# Antibody changes against a helix-turn-helix protein

Target, a helix-turn-helix protein from Thermodesulfobium: MTNEFGKFLKEARIQKGINQRRLALLSGIDPGYVNKLESGKMPPPSPKVLKNIASVLGIDELDLYLRAGYITDDLTKKFSEEPEFSMMFYALKVLSKEEQKSILDFVKFKLENWEKADKSKN

Starting design, an antibody Fv with heavy chain (HC) and light chain (LC), each numbered straight through: VH: EVQLQQSGPELVQPGASVKISCKTSGYTEDSYDIHWVKQSHGKSLEWIGGIFDGDDDISYKQSFKDKATLTVDKSSSTAYMELNSLTSEDSAVYYCATTNYDYWGQGTLVTVSA VL: DILLTQSPAILSVSPGERVSFSCRASQSVGISLHWFQQRINGSPRLLIEYGSQLQSGIPSRFSGSGSGTDFTLTINSVESEDIADYYCQQTRLDPYTFGSGTKLEIK

The predicted pose of the binder on its target:
Amino acid sequence: MTNEFGKFLKEARIQKGINQRRLALLSGIDPGYVNKLESGKMPPPSPKVLKNIASVLGIDELDLYLRAGYITDDLTKKFSEEPEFSMMFYALKVLSKEEQKSILDFVKFKLENWEKADKSKN
Amino acid sequence: EVQLQQSGPELVQPGASVKISCKTSGYTEDSYDIHWVKQSHGKSLEWIGGIFDGDDDISYKQSFKDKATLTVDKSSSTAYMELNSLTSEDSAVYYCATTNYDYWGQGTLVTVSA
Amino acid sequence: DILLTQSPAILSVSPGERVSFSCRASQSVGISLHWFQQRINGSPRLLIEYGSQLQSGIPSRFSGSGSGTDFTLTINSVESEDIADYYCQQTRLDPYTFGSGTKLEIK
Repeated sequence: MTNEFGKFLKEARIQKGINQRRLALLSGIDPGYVNKLESGKMPPPSPKVLKNIASVLGIDELDLYLRAGYITDDLTKKFSEEPEFSMMFYALKVLSKEEQKSILDFVKFKLENWEKADKSKN
Repeated sequence: EVQLQQSGPELVQPGASVKISCKTSGYTEDSYDIHWVKQSHGKSLEWIGGIFDGDDDISYKQSFKDKATLTVDKSSSTAYMELNSLTSEDSAVYYCATTNYDYWGQGTLVTVSA
Repeated sequence: DILLTQSPAILSVSPGERVSFSCRASQSVGISLHWFQQRINGSPRLLIEYGSQLQSGIPSRFSGSGSGTDFTLTINSVESEDIADYYCQQTRLDPYTFGSGTKLEIK
């Protein structure tokens, strides 16, 4: 497993000029957890945690989701083979920012419900 | 292989000071954090404080703020804890540990005798 | 300060039995709760980090569960080498704190 997510996170943090403890405090997580994320000893965190990190570092949260591996090769094939997925990306590019946010909020809502259902099955 | 080697046991008189060393070898992560923990005989572990990101960010538990002083010598990869004005209540084993507490020193016994 | 209450203070079990250690936090620590083993005259040894993640080199008979305020360490089948004191620790908020410990004895 390559550590491209962890390296990107570290570079962004250093460019922001804060240490691991400060990033953790501002993101509402543990400094040891930040250290493990950057060194590749933990999988990328949930979308909610990624959003907080992106906000603190002033970086685009979609870019962070992509680097965290939330878009897999299987998902990429589905986008290329399914016209509805291609239309979704086109819509995100041409819709107003307000409409884009509404779609993103709905996606976040669905992911949160999926995460709750997955935890309860375990 | 990460190892934390602490200095040997100390037998000291009340009112004295002691400086415990913790030399780190094999640590390859960019963040160098060292935590210090006290364990009195037969009692639980108590966090004293930590040095975060080298000597740039130092935190103490309030009860140790006037008792302990934490420093680091980056050139020798050695962290230090100095305990001052020792009393019998300071008699304990003192440990150093890394960022995630996954590596611990062997402990340093400090005995304060009359 | 976040108080960690471990119960019971002493567990006395026979070899092969299943045993559970309890740690309760005075406020939520999320997943930032870790478990340590300390054998007599030894340094603490990290067993479980972040509630449930087993450390490399720790036998699979150890497991952890819980989040928020209630956490459990379990040994599926106790062995004589497991005689030790067990501590929980939170690293969510300064000052970091440890529980009072649970001593495991083998009958």

Every structure and every binding result described here is computed, not measured.

## HC S31N + HC D55P + LC Q53M

We start with three changes made together. HC Ser31, in CDR-H1, hydrogen-bonds to target Gln20. HC Asp55, in CDR-H2, has no steady contact with the target. LC Gln53, in CDR-L2, rests against target Met42.

It seems that this trio, when placed in the starting design, is favorable to predicted binding, so it becomes the working design. HC Asn31 keeps the bond to Gln20 and now also lies against it. HC Pro55 still touches nothing steadily, and LC Met53 stays on Met42. Asparagine's larger polar side chain may help at Gln20, but the three changes came together and the gain can't be assigned to any one of them.

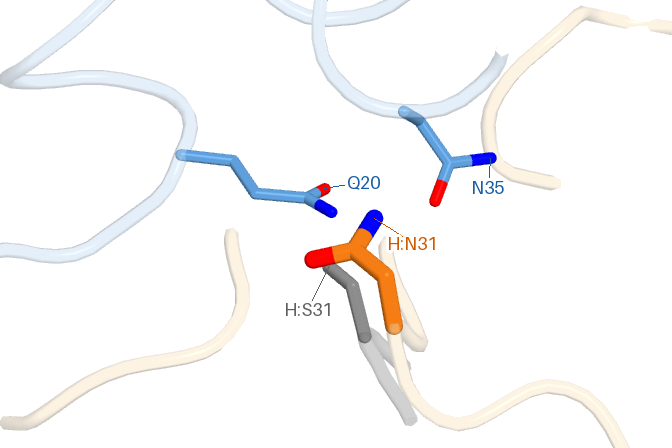
HC S31N beside target Gln20 and Asn35, with the old side chain in gray, the new one in orange and the target's residues in blue. Dashes in these pictures mark polar contacts in a single prediction; the discussion ignores those that don't recur across predictions.

## HC F52I + HC D57M + LC S32G

Next, another three at once. In CDR-H2, HC Phe52 lies against target Arg21, while HC Asp57 forms a salt bridge with Arg21 and a hydrogen bond to target Asn19. In CDR-L1, LC Ser32 hydrogen-bonds to target Asp30.

Binding to the target under these changes is predicted to be severely impaired, and the working design stays as it was. The model no longer settles on a reliable placement for the complex, so there are no new contacts to read. A likely factor is that methionine has no negative charge to offer Arg21, though the trio doesn't show how much each change contributes.

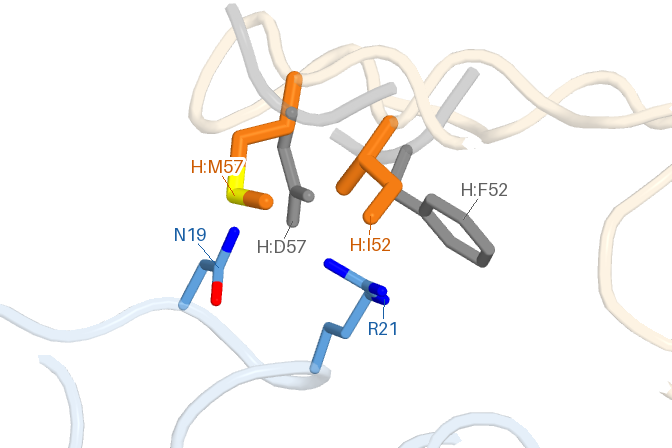
HC D57M and HC F52I near target Asn19 and Arg21, with the variant laid onto the earlier design's pose.

## HC G54D

Now a single change in CDR-H2. HC Gly54 has no side chain to speak of and only grazes target Asn19.

Once G54D is made, the binder is expected to grip the target more tightly than the working design does. The change is carried forward. HC Asp54 hydrogen-bonds to Asn19, while the bond that the backbone of neighboring HC Asp53 made to the same residue disappears. The inference is simple: a polar side chain suits polar Asn19 better than no side chain at all.

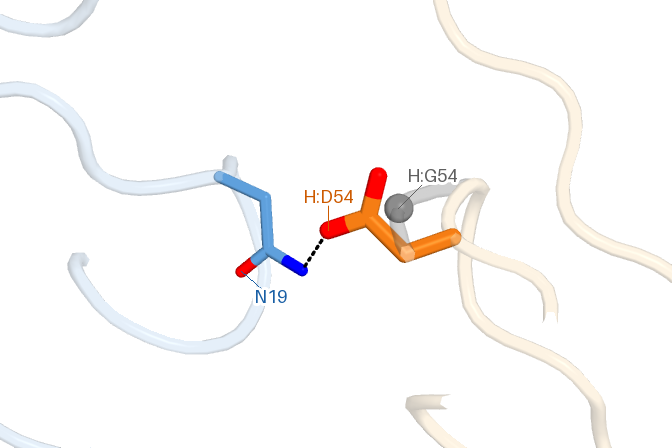
HC G54D beside target Asn19.

## HC N31R

Back to CDR-H1, where HC Asn31 both hydrogen-bonds to target Gln20 and lies against it.

It seems that N31R, when placed in the working design, is unfavorable to predicted binding, and it is not kept. HC Arg31 still bonds to Gln20, but its bulk now rests on target Asn35. Around it, HC Glu29 loses its hydrogen bond to Asn35, HC Thr99 loses its contact there, and HC Asn100 loses its bond to the backbone of target Gly32. LC Arg92 gains a contact with target Gly28. Arginine is probably too large here to leave its neighbors undisturbed.

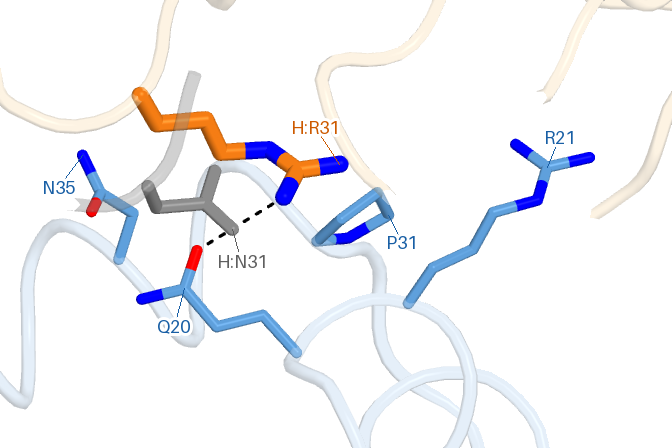
HC N31R near target Gln20, Arg21, Pro31 and Asn35.

## HC E29L + HC D30G + HC T99K

Three heavy-chain changes come together here. In CDR-H1, HC Glu29 forms a salt bridge with target Lys41 and a hydrogen bond to target Asn35, and HC Asp30 pairs with target Lys10. In CDR-H3, HC Thr99 sits against Asn35.

Binding to the target under this combination is predicted to be severely impaired, and the working design is unchanged. No trustworthy placement comes out of the model. The set removes two negative charges that face lysines and adds a positive one, which plausibly hurts, but the share of each change is unknown.

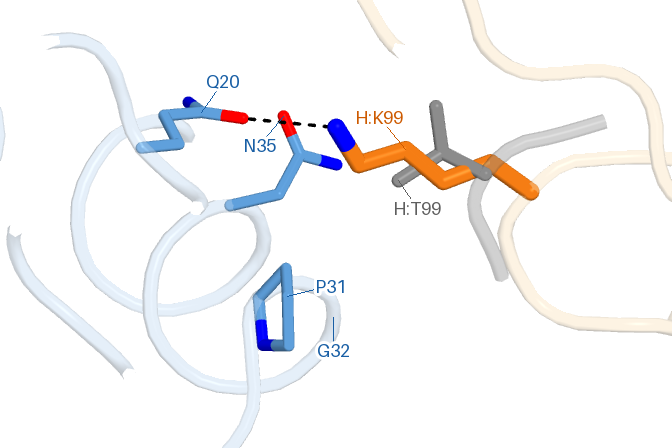
HC T99K near target Gln20, Pro31, Gly32 and Asn35.

## LC I31L

This one is a subtle swap in CDR-L1. LC Ile31 just brushes target Tyr33.

Once I31L is made, the binder is predicted to grip the target about as tightly as the working design does. The change is not carried forward. LC Leu31 has no steady contact with the target. Isoleucine and leucine are alike in size and greasiness, and so slight a contact probably leaves little to lose.

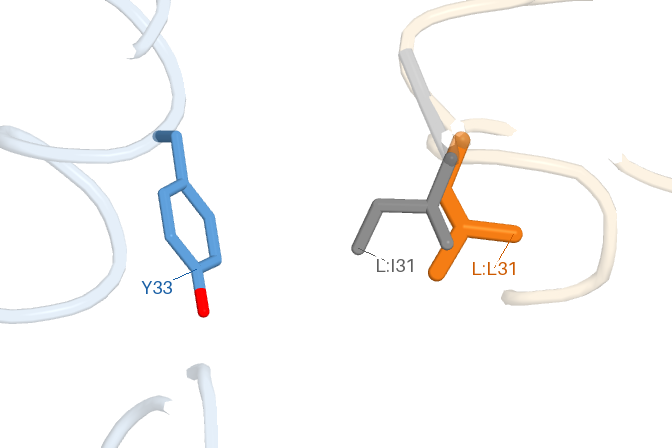
LC I31L beside target Tyr33.

## LC Y50K

Move to CDR-L2. LC Tyr50 lies against target Asp30, Tyr33 and Met42, and it hydrogen-bonds to Asp30 and to the backbone of Tyr33.

It seems that Y50K, when placed in the working design, is strongly unfavorable to predicted binding, so LC Tyr50 stays. The model finds no dependable placement with lysine here. Lysine is long and can hydrogen-bond, but it has no aromatic ring to spread over those three residues, and that is the likely loss.

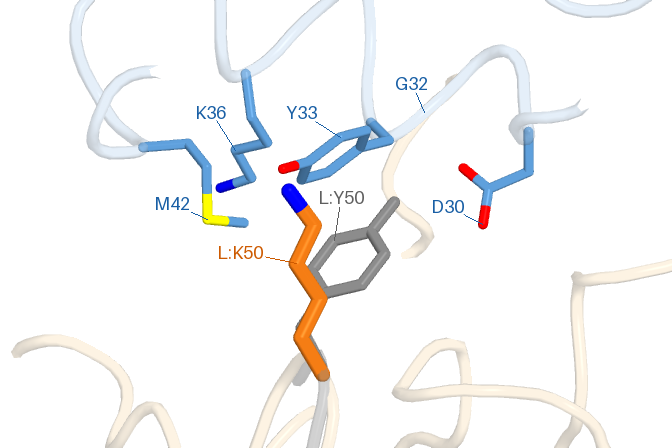
LC Y50K near target Asp30, Gly32, Tyr33, Lys36 and Met42, with the variant laid onto the earlier design's pose.

## HC D30L

Here HC Asp30 is changed on its own. In the working design it forms a salt bridge with target Lys10 and rests against it.

Binding to the target under D30L is predicted to be severely impaired, and the change is dropped. HC Leu30 only skims Lys10. Elsewhere, HC Asn31 no longer lies against target Gln20, HC Thr99 leaves target Asn35, and HC Asn100 loses its bond to the backbone of target Gly32. Leucine carries no charge, so it can't answer the lysine as aspartate does.

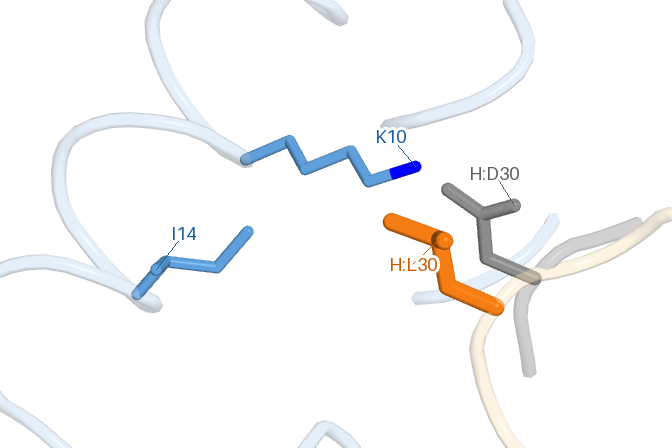
HC D30L near target Lys10 and Ile14.

## LC D94W

In CDR-L3, LC Asp94 makes one contact, a salt bridge with target Arg21.

Once D94W is made, the binder is expected to grip the target far more loosely than the working design does, and aspartate remains. The model gives no reliable placement for the variant. Tryptophan offers a large aromatic surface but no negative charge, and the missing charge is the probable reason.

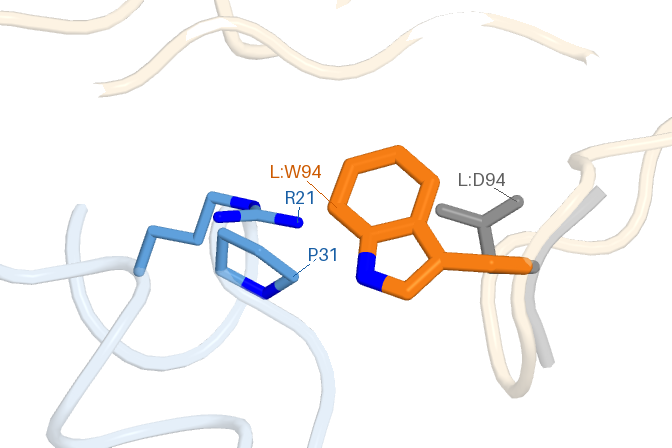
LC D94W near target Arg21 and Pro31.

## HC T99L

HC Thr99, in CDR-H3, is now changed alone. It sits against target Asn35.

It seems that T99L, when placed in the working design, is unfavorable to predicted binding, and threonine is kept. Oddly, HC Leu99 touches more of the target: Pro31, Gly32 and Asn35. But HC Glu29 loses its hydrogen bond to Asn35, HC Asn31 its contact with target Gln20, and HC Asn100 its bond to the backbone of Gly32. The bulkier leucine may gain its own contacts at the expense of polar ones nearby.

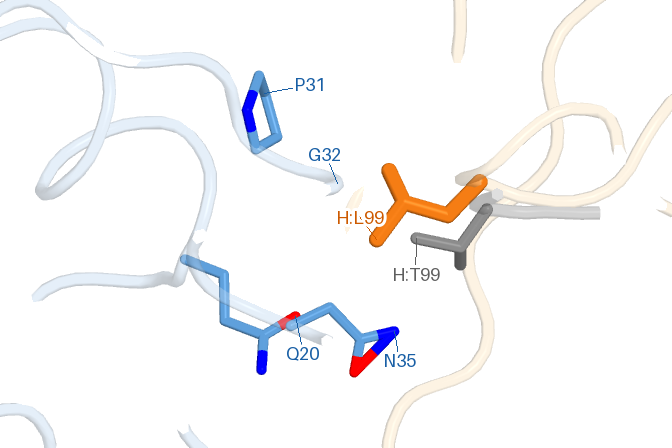
HC T99L near target Gln20, Pro31, Gly32 and Asn35.

## LC D94E

We return to LC Asp94 and its salt bridge with target Arg21, this time with another acid.

Binding to the target under D94E is predicted to be improved, and LC Glu94 joins the working design. The salt bridge with Arg21 is still there. LC Glu49 no longer lies against target Lys36. Keeping the negative charge fits with the change being tolerated, but the contacts don't explain why it does better.

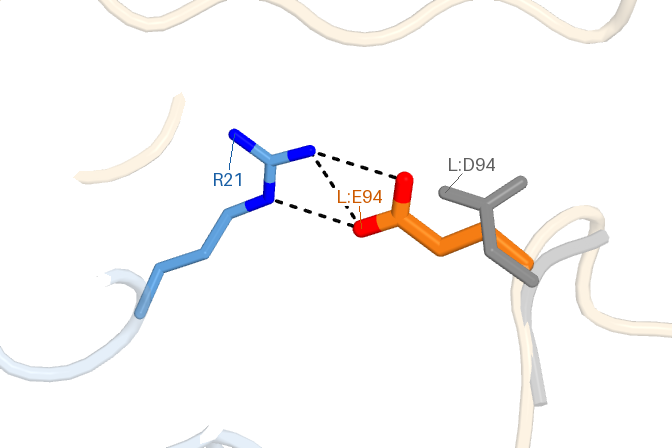
LC D94E beside target Arg21.

## LC Y50P

LC Tyr50 comes up again, with its contacts to target Asp30, Tyr33 and Met42 and its two hydrogen bonds.

Once Y50P is made, the binder is predicted to grip the target far more loosely than the working design does, and tyrosine stays. LC Pro50 merely grazes Asp30 and Met42. Nearby light-chain residues pick up contacts: Ile31 with Tyr33, Thr91 with Asp30, and Arg92 with target Gly28. HC Asn100 loses its bond to the backbone of target Gly32. Proline has neither the ring nor the hydroxyl, and the new contacts apparently don't make up for both.

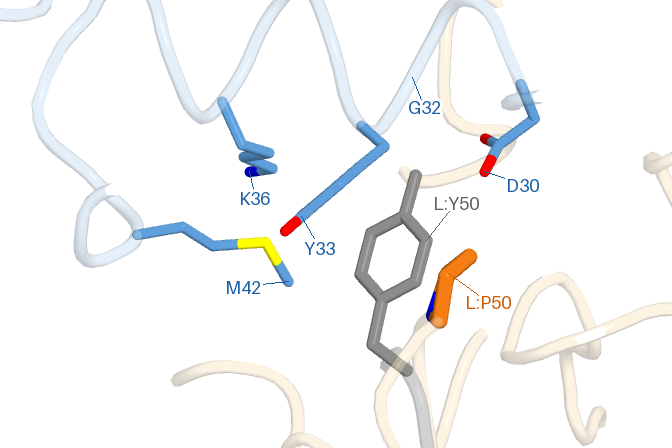
LC Y50P near target Asp30, Gly32, Tyr33, Lys36 and Met42.

## HC D57H

HC Asp57, in CDR-H2, is now changed by itself. It forms a salt bridge with target Arg21 and a hydrogen bond to target Asn19.

It seems that D57H, when placed in the working design, is strongly unfavorable to predicted binding, and aspartate is retained. Again the model reaches no confident placement. Histidine is polar but not negatively charged, so it can't replace the salt bridge with Arg21.

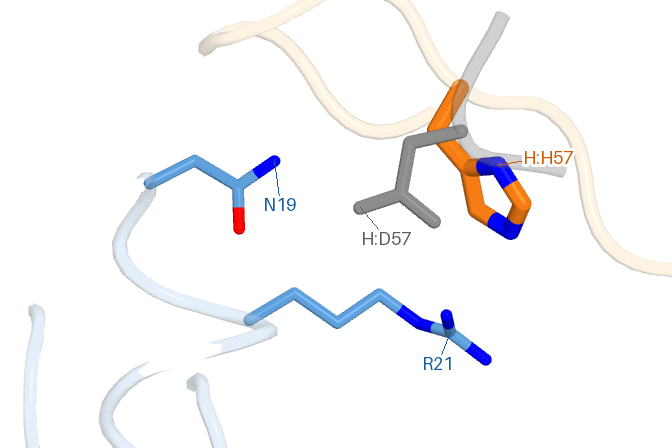
HC D57H near target Asn19 and Arg21.

## LC Y50S

One more change at LC Tyr50, which still holds target Asp30, Tyr33 and Met42.

Binding to the target under Y50S is predicted to be severely impaired, and the working design stands. LC Ser50 only grazes target Lys36 and Met42. HC Asn100 now rests on target Asn35, LC Ser32 on Asp30, and LC Glu49 on Lys36, but HC Glu29 loses its salt bridge with target Lys41, and HC Asn100 its bond to the backbone of target Gly32. Serine keeps a hydroxyl yet is small and has no ring, which suggests that a hydroxyl alone isn't enough here.

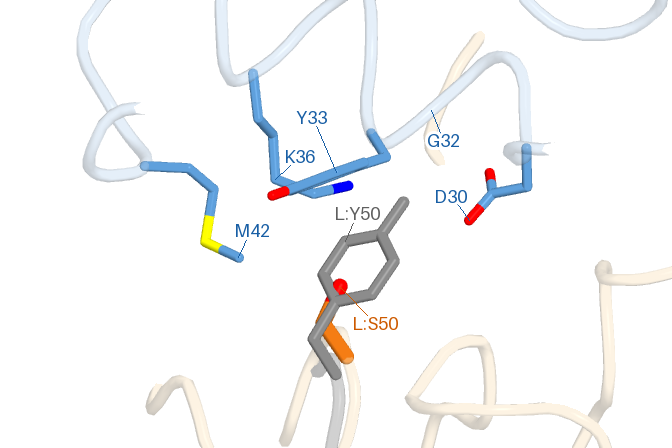
LC Y50S near target Asp30, Gly32, Tyr33, Lys36 and Met42.

## The final design

The best design carries HC S31N, HC G54D, HC D55P, LC Q53M and LC D94E, and is predicted to bind far better than the start: VH: EVQLQQSGPELVQPGASVKISCKTSGYTEDNYDIHWVKQSHGKSLEWIGGIFDDPDDISYKQSFKDKATLTVDKSSSTAYMELNSLTSEDSAVYYCATTNYDYWGQGTLVTVSA VL: DILLTQSPAILSVSPGERVSFSCRASQSVGISLHWFQQRINGSPRLLIEYGSMLQSGIPSRFSGSGSGTDFTLTINSVESEDIADYYCQQTRLEPYTFGSGTKLEIK

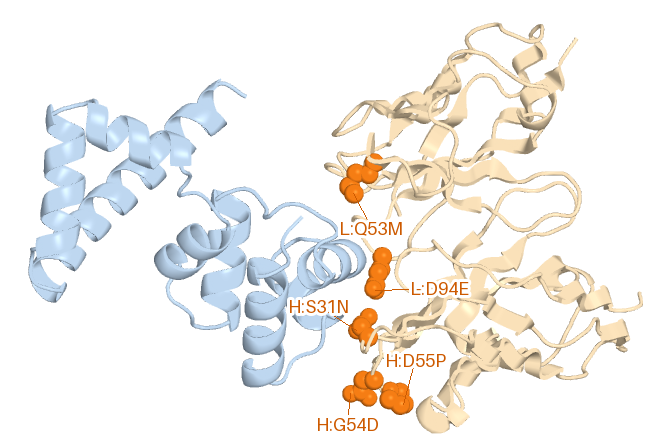
The whole final complex, with the target in pale blue, the binder in pale orange, and the side chains that differ from the start as orange spheres.

## What this target wants from a binder

The predictions favor negative charge facing the target's lysines and arginine. HC Asp30 answers Lys10, and HC Asp57 and LC Glu94 both answer Arg21. At each of these positions, a single change to an uncharged or non-acidic residue is predicted to cost a great deal. At LC 94, glutamate does better than aspartate. HC Glu29 with Lys41 and LC Glu49 with Lys36 fit the same pattern, but Glu29 was changed only in company and Glu49 never.

LC 50 calls for tyrosine. Its ring covers Asp30, Tyr33 and Met42, and lysine, proline and serine all fare far worse there.

Near Asn19, Gln20 and Asn35, modest polar side chains look best. Aspartate at HC 54 helps by itself. Asparagine suits HC 31, though it arrived with two other changes, and arginine there is worse. At HC 99, threonine beats leucine, even though leucine touches more of the target.

Some positions remain open. LC 31 accepts leucine with little effect. HC Phe52 and LC Ser32 were changed only in a group that failed in the model, so their own worth is unclear.

What to avoid, then, is losing an acid that faces a lysine or arginine, losing the ring at LC 50, and adding bulk at HC 31 or HC 99 that costs neighboring residues their polar contacts.